Designing a nanobody against an archaeal winged helix protein

The target is a winged helix-turn-helix domain-containing protein from Archaea, possibly just one domain of it: MKGKKRERILRVLLNNPNGSLSQYRIAKEAGCTHVWVLKVLAKLEKKKLIKKTKIIDIQGLFSYWLEISNYPLYREYNIQNPLELLKTTPLKYALTTYYAESLTQHYLFPSRVDIYVQEQDLEAWHTLLTKNGLVGKGNTRILLDDEHVFYANQKKTDYRIVSTPQLILDLFREQGVAIEAAQMLMKKEYHDLIQ

The site is mostly helical, with adjoining loops, and mixes hydrophobic side chains with polar ones. We begin with this nanobody: QVQLVETGGGLVQPGGSLKLSCAASGSISRMFKAGWYRQAPGKQRELVATMVGKRRTNSEDSVKGRFTISRDNAKNTVYLQMNSLKPEDTAVYYCNAEIELLSGTQYWGQGTQVTVSS

Predicted starting complex, target first:
């Protein structure tokens, strides 16, 4: 909520990079006032990252997002077969990082299951996960961030994953070989903007 | 294009502290990754700490809890705060930065000597 509205606008822009959305539509999809959208867009235009609502510097815009984005809060669990739980749960979630990348382009070997969850479902997730494992350092994390992280999320096979711009951001923050995966996704998703 | 210059090294007793600075000749506001590496005599250069963006940091296990990487974009400077220094921390410390997200280009400083000795 606090300061999160900038990230919402960035997420909307990065999911709609070609200027197809009006300022009014961006405000609706980011869940913020039109006045706030104008302020943020003016700042981005001054930095030469956009023109009106069209992205003109994709690398610069991701760099800005990396600068302002807070790392999500998380809880760690060691779970037997965490992906099976995701196939059957009615709880809202979105995979990110290693498994979302693997479902998208198969570059990384999955080493951890990271899922965004809704704040109101935290107790339900805790109950589900502790029936199937233990709290502590392990193979699974539930992540808590702004609800808007679910914006434009995708279905891949039996799973829900974050939007591609969110996946790119999250992979850059993982560092190591995940940076290579983030770069591959950026080049593929934004090919027309990188030449 | 971008030059990095480390300062703040020196001789310090075990248990002491130092703060290394890495000043950049250009703006680091677009820098996506910064790191500190060290190289002891006869050893390979090893990673000490990294920072992605402004807020995501990692440290090597041997320095975790003792060393902290940070940056100040207004001063175009990356820092390494080193606490509870041990003789095995003796090395030349190098600053590293990656400015472009899609480039493999890394920028390196010349290094600053840190010596931990009684």
């Amino acid at each position: 909520m606090k300061g999160k509205k900038r990230e919402r606008i960035l997420r909307v822009l990065l999911n709609n990079p070609n200027g197809s959305l009006s300022q009014y539509r961006i405000a609706k999809e980011a869940g913020c006032t039109h006045v706030w959208v104008l302020k943020v867009l003016a700042k981005l235009e001054k930095k030469k990252l956009i023109k009106k609502t069209k992205i003109i510097d994709i690398q610069g815009l991701f760099s800005y997002w990396l600068e302002i984005s807070n790392y999500p809060l998380y809880r760690e669990y060691n779970i037997q077969n965490p992906l099976e739980l995701l196939k059957t749960t009615p709880l809202k979630y979105a995979l990110t990082t290693y498994y979302a990348e693997s479902l998208t382009q198969h570059y990384l070997f999955p080493s951890r299951v990271d899922i965004y969850v809704q704040e109101q479902d935290l107790e339900a997730w805790h109950t589900l996960l502790t029936k199937n494992g233990l709290v502590g350092k392990g193979n699974t994390r539930i992540l808590l961030d702004d609800e808007h992280v679910f914006y434009a999320n995708q279905k891949k096979t039996d799973y829900r994953i974050v939007s591609t711009p969110q996946l790119i951001l999250d992979l850059f923050r993982e560092q190591g070989v995940a940076i290579e995966a983030a770069q591959m996704l950026m080049k593929k998703e934004y090919h027309d903007l990188i030449q | 294009q971008v030059q990095l210059v480390e300062t703040g090294g020196g001789l310090v007793q075990p248990g002491g502290s130092l703060k290394l600075s890495c000043a950049a000749s250009g703006s680091i506001s677009r820098m996506f990754k910064a790191g500190w590496y060290r190289q002891a005599p006869g050893k390979q250069r090893e990673l000490v700490a990294t920072m992605v963006g402004k807020r995501r940091t990692n440290s090597e296990d041997s320095v975790k809890g003792r060393f902290t990487i940070s940056r100040d974009n207004a001063k175009n400077t990356v820092y390494l705060q080193m606490n509870s220094l041990k003789p095995e921390d003796t090395a030349v410390y190098y600053c590293n930065a990656e400015i472009e997200l899609l480039s493999g280009t890394q920028y390196w400083g010349q290094g600053t000597q840190v010596t931990v000795s009684s």

Every structure and every effect on binding here is a computed estimate, not a measurement. Residues are numbered sequentially along each chain, not by an antibody scheme. All changes fall in the nanobody's binding loops, CDR1 to CDR3, and each trial is compared with the best so far, the working design.

Does histidine in place of Ser29, with asparagine in place of Leu101, make a better, worse or equivalent binder? A worse one is predicted. Ser29 only grazes the target's Glu67, but Leu101, in CDR3, rests against its Gln59, Phe62 and Phe172. The variant has no reliable pose, plausibly because polar asparagine suits those rings poorly, though either change could be responsible.

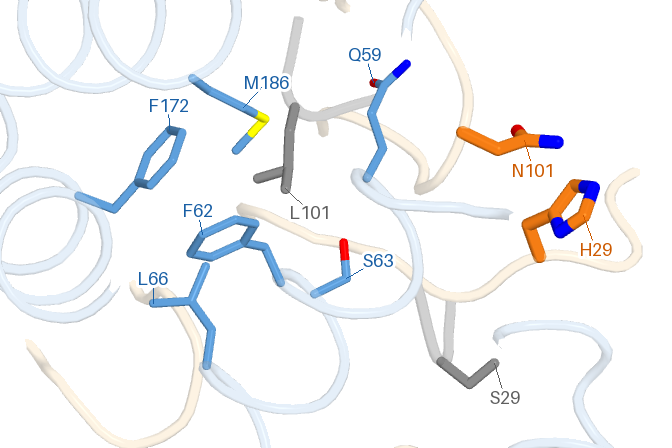
Asparagine in place of Leu101 and histidine in place of Ser29, overlaid on the earlier pose, with old side chains gray, new ones orange and target residues, including Phe62 and Phe172, blue. Only one of the repeated predictions is pictured each time, with dashes for its possible hydrogen bonds; only those that persist from model to model count as bonds in the text.

Is binding weaker with aspartate alone in place of Leu101? Yes, it is predicted to be. Again no convincing complex forms, probably because burying a charge against the target's phenylalanines is costly.

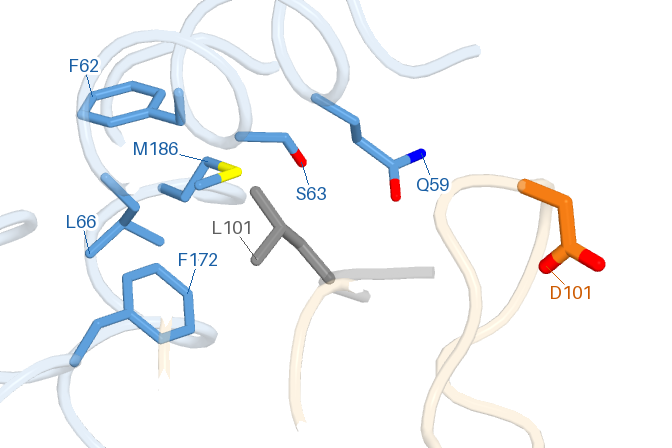
Aspartate in place of Leu101, overlaid on the earlier pose by target Phe62 and Phe172.

Would you expect histidines in place of both Ser29 and Leu102 to destabilise the complex? Yes, the modelled complex is less stable, its pose uncertain. Leu102 lies against the target's Gln59, Gln183, Met186, Lys187 and Ile194. A polar ring may fit there badly, but neither change is tested alone.

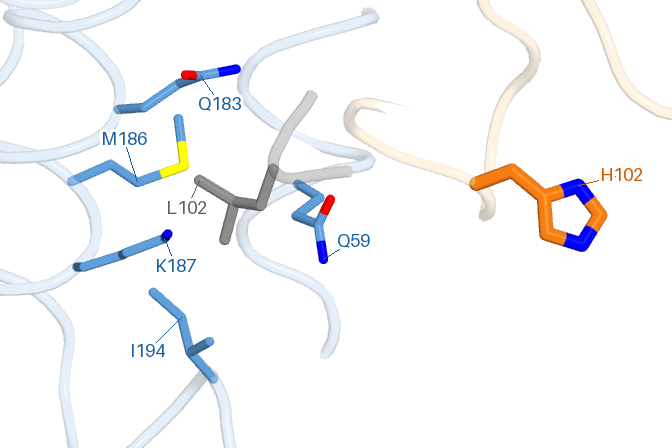
Histidine in place of Leu102, overlaid on the earlier pose by target Met186 and Ile194.

How does tyrosine in place of Arg55, with arginine in place of Thr57, look for binding? Promising: predicted binding improves, and both CDR2 changes are kept. Arg55 hydrogen-bonds to the target's Asn70 and Glu67 backbone. Tyrosine instead packs against target Leu66, Tyr71 and Arg173, with hydrogen bonds to Ser69, Asn70 and Gln175. Arg57 reaches target Gln175, where threonine has no lasting contact. A ring bearing a hydroxyl seems suited to this mixed surface, though both changes may contribute.

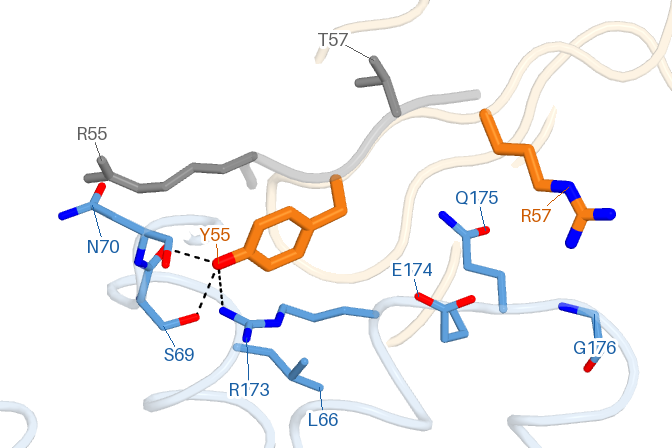
Tyrosine in place of Arg55 and arginine in place of Thr57, by target Leu66, Asn70 and Gln175.

Better, worse or equivalent: serine in place of Gly53, with lysine in place of Arg56? Worse, says the prediction. Both original residues merely brush the target, so the contacts do not explain the loss.

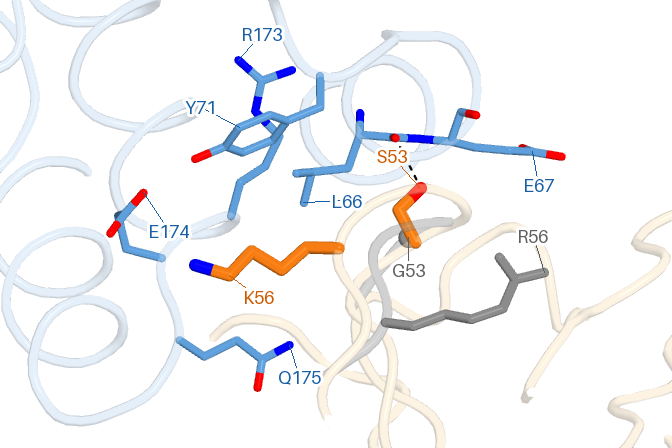
Serine in place of Gly53 and lysine in place of Arg56, by target Leu66, Glu67 and Gln175.

Does the nanobody bind worse with isoleucine in place of Leu101? No, it is predicted to bind better, and isoleucine stays. It keeps leucine's packing against target Gln59, Phe172 and Met186 and adds Phe62, which leucine no longer reaches, although a backbone hydrogen bond to Gln59 goes. Both residues are hydrophobic and equal in size, so shape probably matters.

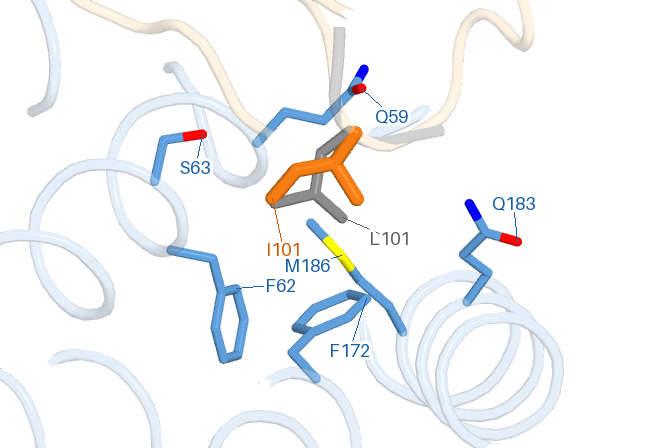
Isoleucine in place of Leu101, by target Phe62, Phe172 and Met186.

Would serine in place of Arg30, with leucine in place of Phe32, destabilise the complex? Yes, severely, in the model. In CDR1, Arg30 forms a salt bridge with the target's Asp57, while Phe32 covers its Leu66, Phe172 and Ile179. Losing the charge, the ring or both may be why no dependable pose emerges.

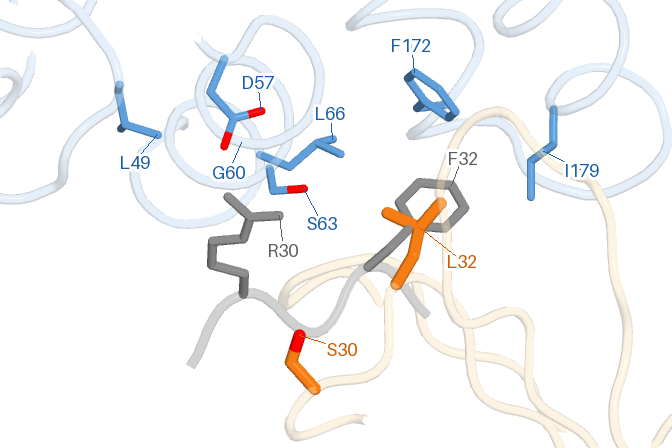
Serine in place of Arg30 and leucine in place of Phe32, by target Asp57, Leu66 and Phe172.

What do proline in place of Met51 and aspartate in place of Lys54 do for binding? Predicted binding deteriorates sharply, leaving the pose unresolved. Met51 hardly meets the target, but Lys54 hydrogen-bonds to its Asn70 and Ser69 backbone. Aspartate cannot donate hydrogen bonds as lysine does, and proline may distort the loop.

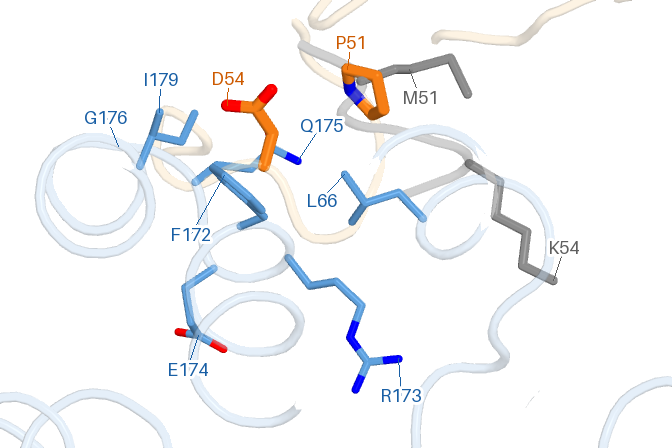
Proline in place of Met51 and aspartate in place of Lys54, overlaid on the earlier pose by target Leu66 and Gln175.

How would you rate serine in place of Val52, with alanine in place of Arg57? The computed result is far worse, with no trustworthy pose. Val52 sits against target Leu66, Phe172 and Gln175, and Arg57 hydrogen-bonds to the target's Glu174 backbone. The smaller replacements probably forfeit those contacts.

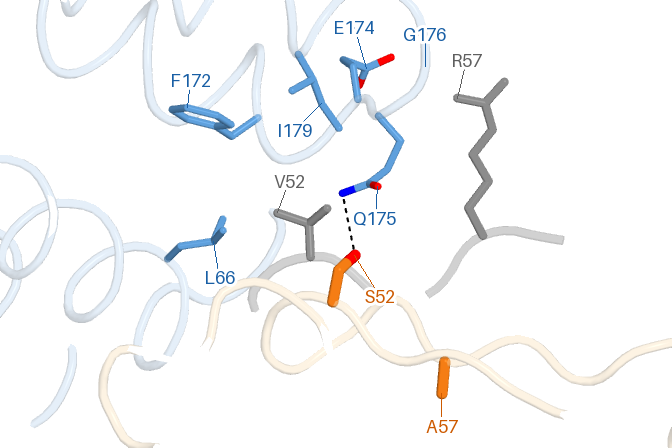
Serine in place of Val52 and alanine in place of Arg57, by target Phe172, Glu174 and Gln175.

Is the binder worse with asparagine in place of Phe32 and tryptophan in place of Arg56? Yes, far worse by prediction, and it cannot be placed reliably. Arg56 only skims target Gln175, so the likelier cause is removing Phe32 from its hydrophobic patch, though tryptophan's bulk may also hurt.

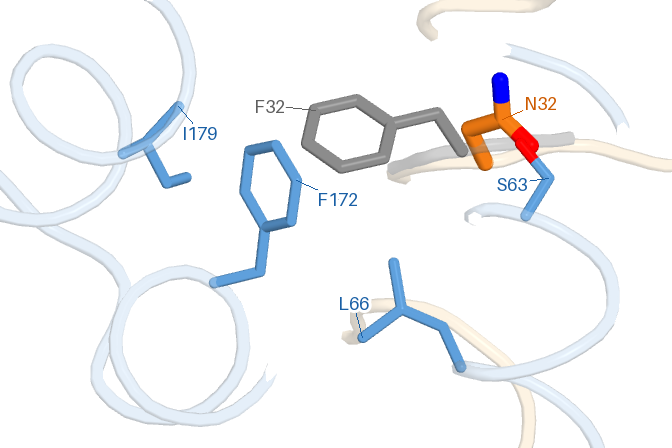
Asparagine in place of Phe32, overlaid on the earlier pose by target Leu66, Phe172 and Ile179.

Should arginine in place of Thr50, with isoleucine in place of Leu102, destabilise the complex? Yes, a large loss is predicted, with no settled pose. Thr50 hydrogen-bonds to target Gln175, where arginine may be too long. Isoleucine's different branching could also upset the fit against target Met186 and Ile194.

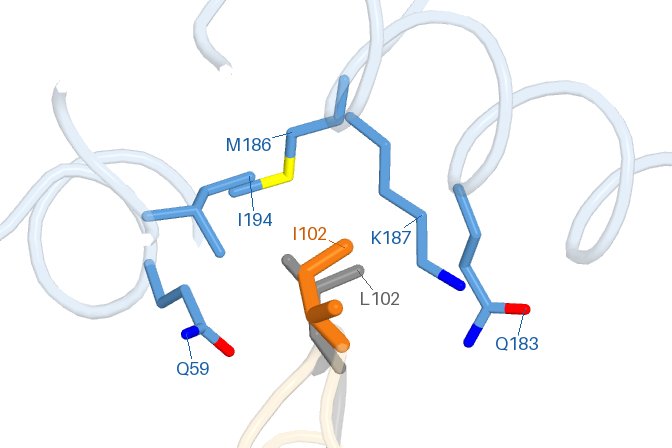
Isoleucine in place of Leu102, by target Met186, Lys187 and Ile194.

How does serine in place of Val52 look alongside tryptophan in place of Ile101? Very poor: computed binding falls steeply, and the pose is doubtful. Tryptophan may overfill the space by target Phe62 and Phe172, but this serine also appears in an earlier large loss, so we cannot single out either.

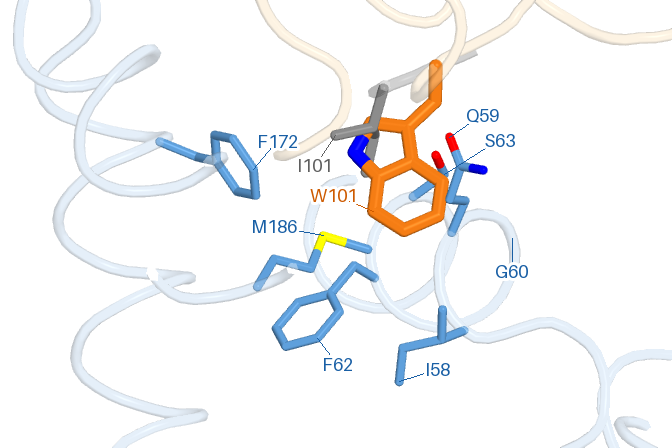
Tryptophan in place of Ile101, overlaid on the earlier pose by target Phe62 and Phe172.

Is isoleucine in place of Gly53, with proline in place of Arg56, better, worse or equivalent? Better, as modelled, and both join the working design. Where glycine scarcely makes contact, isoleucine packs against target Ser63, Leu66 and Glu67, although the binder's Phe32 and Val52 lose some packing. Proline, like arginine, stays peripheral and may stiffen the loop. Given the earlier result with serine at 53, any benefit there may require a hydrophobic side chain.

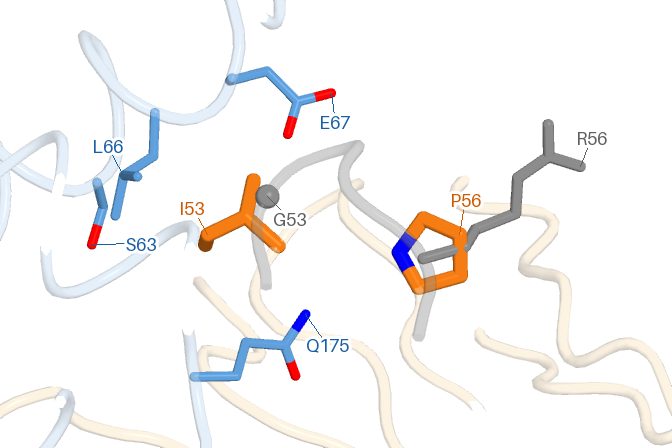
Isoleucine in place of Gly53 and proline in place of Arg56, by target Ser63, Leu66 and Glu67.

Does binding suffer with isoleucine in place of Asn58 and leucine in place of Glu98? No, it is predicted to improve, and both are retained. Neither original residue contacts the target steadily, and of the replacements only Leu98 even brushes it, at Gln183. Packing elsewhere is both gained and lost, leaving no clear explanation.

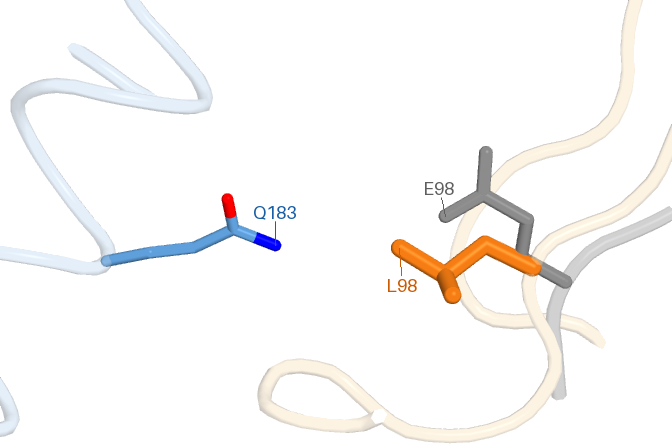
Leucine in place of Glu98, by target Gln183.

Would you expect alanine in place of Ser103 to destabilise the complex? No, predicted stability stays about the same, and the working design keeps serine. Serine has no persistent contact and alanine only grazes target Gln59, so little seems at stake.

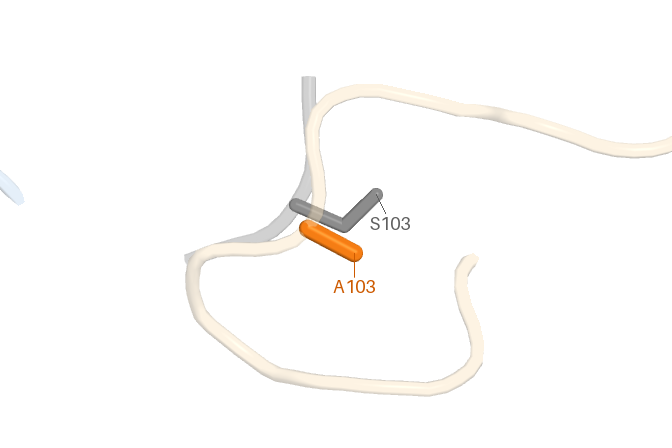
Alanine in place of Ser103, with no target residue near enough to draw.

The best design carries Ile53, Tyr55, Pro56, Arg57, Ile58, Leu98 and Ile101, has a confidently modelled interface, and is predicted to bind far better than the start: QVQLVETGGGLVQPGGSLKLSCAASGSISRMFKAGWYRQAPGKQRELVATMVIKYPRISEDSVKGRFTISRDNAKNTVYLQMNSLKPEDTAVYYCNALIEILSGTQYWGQGTQVTVSS

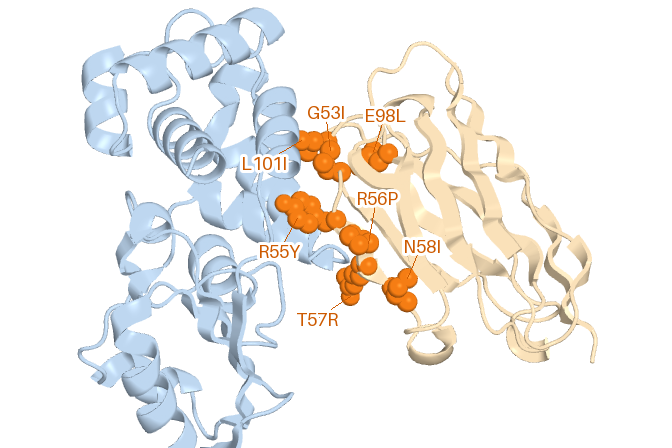
The final complex, with the target pale blue, the binder pale orange and changed side chains as orange spheres.

So what does this target want? The predictions favor hydrophobic side chains against its helices: the binder's aromatic Phe32 on target Leu66 and Phe172, Ile101 on Phe172 and Met186, and Leu102 on Met186 and Ile194. In CDR2 they favor branched hydrophobic residues at 52 and 53, tyrosine at 55, and the hydrogen-bonding Thr50, Lys54 and Arg57 facing the target's loops. They disfavor aspartate at 101 and, less certainly because the changes come in pairs, polar residues at 32, 52, 101 or 102, much greater bulk at 50 or 101, and a reversed charge at 54.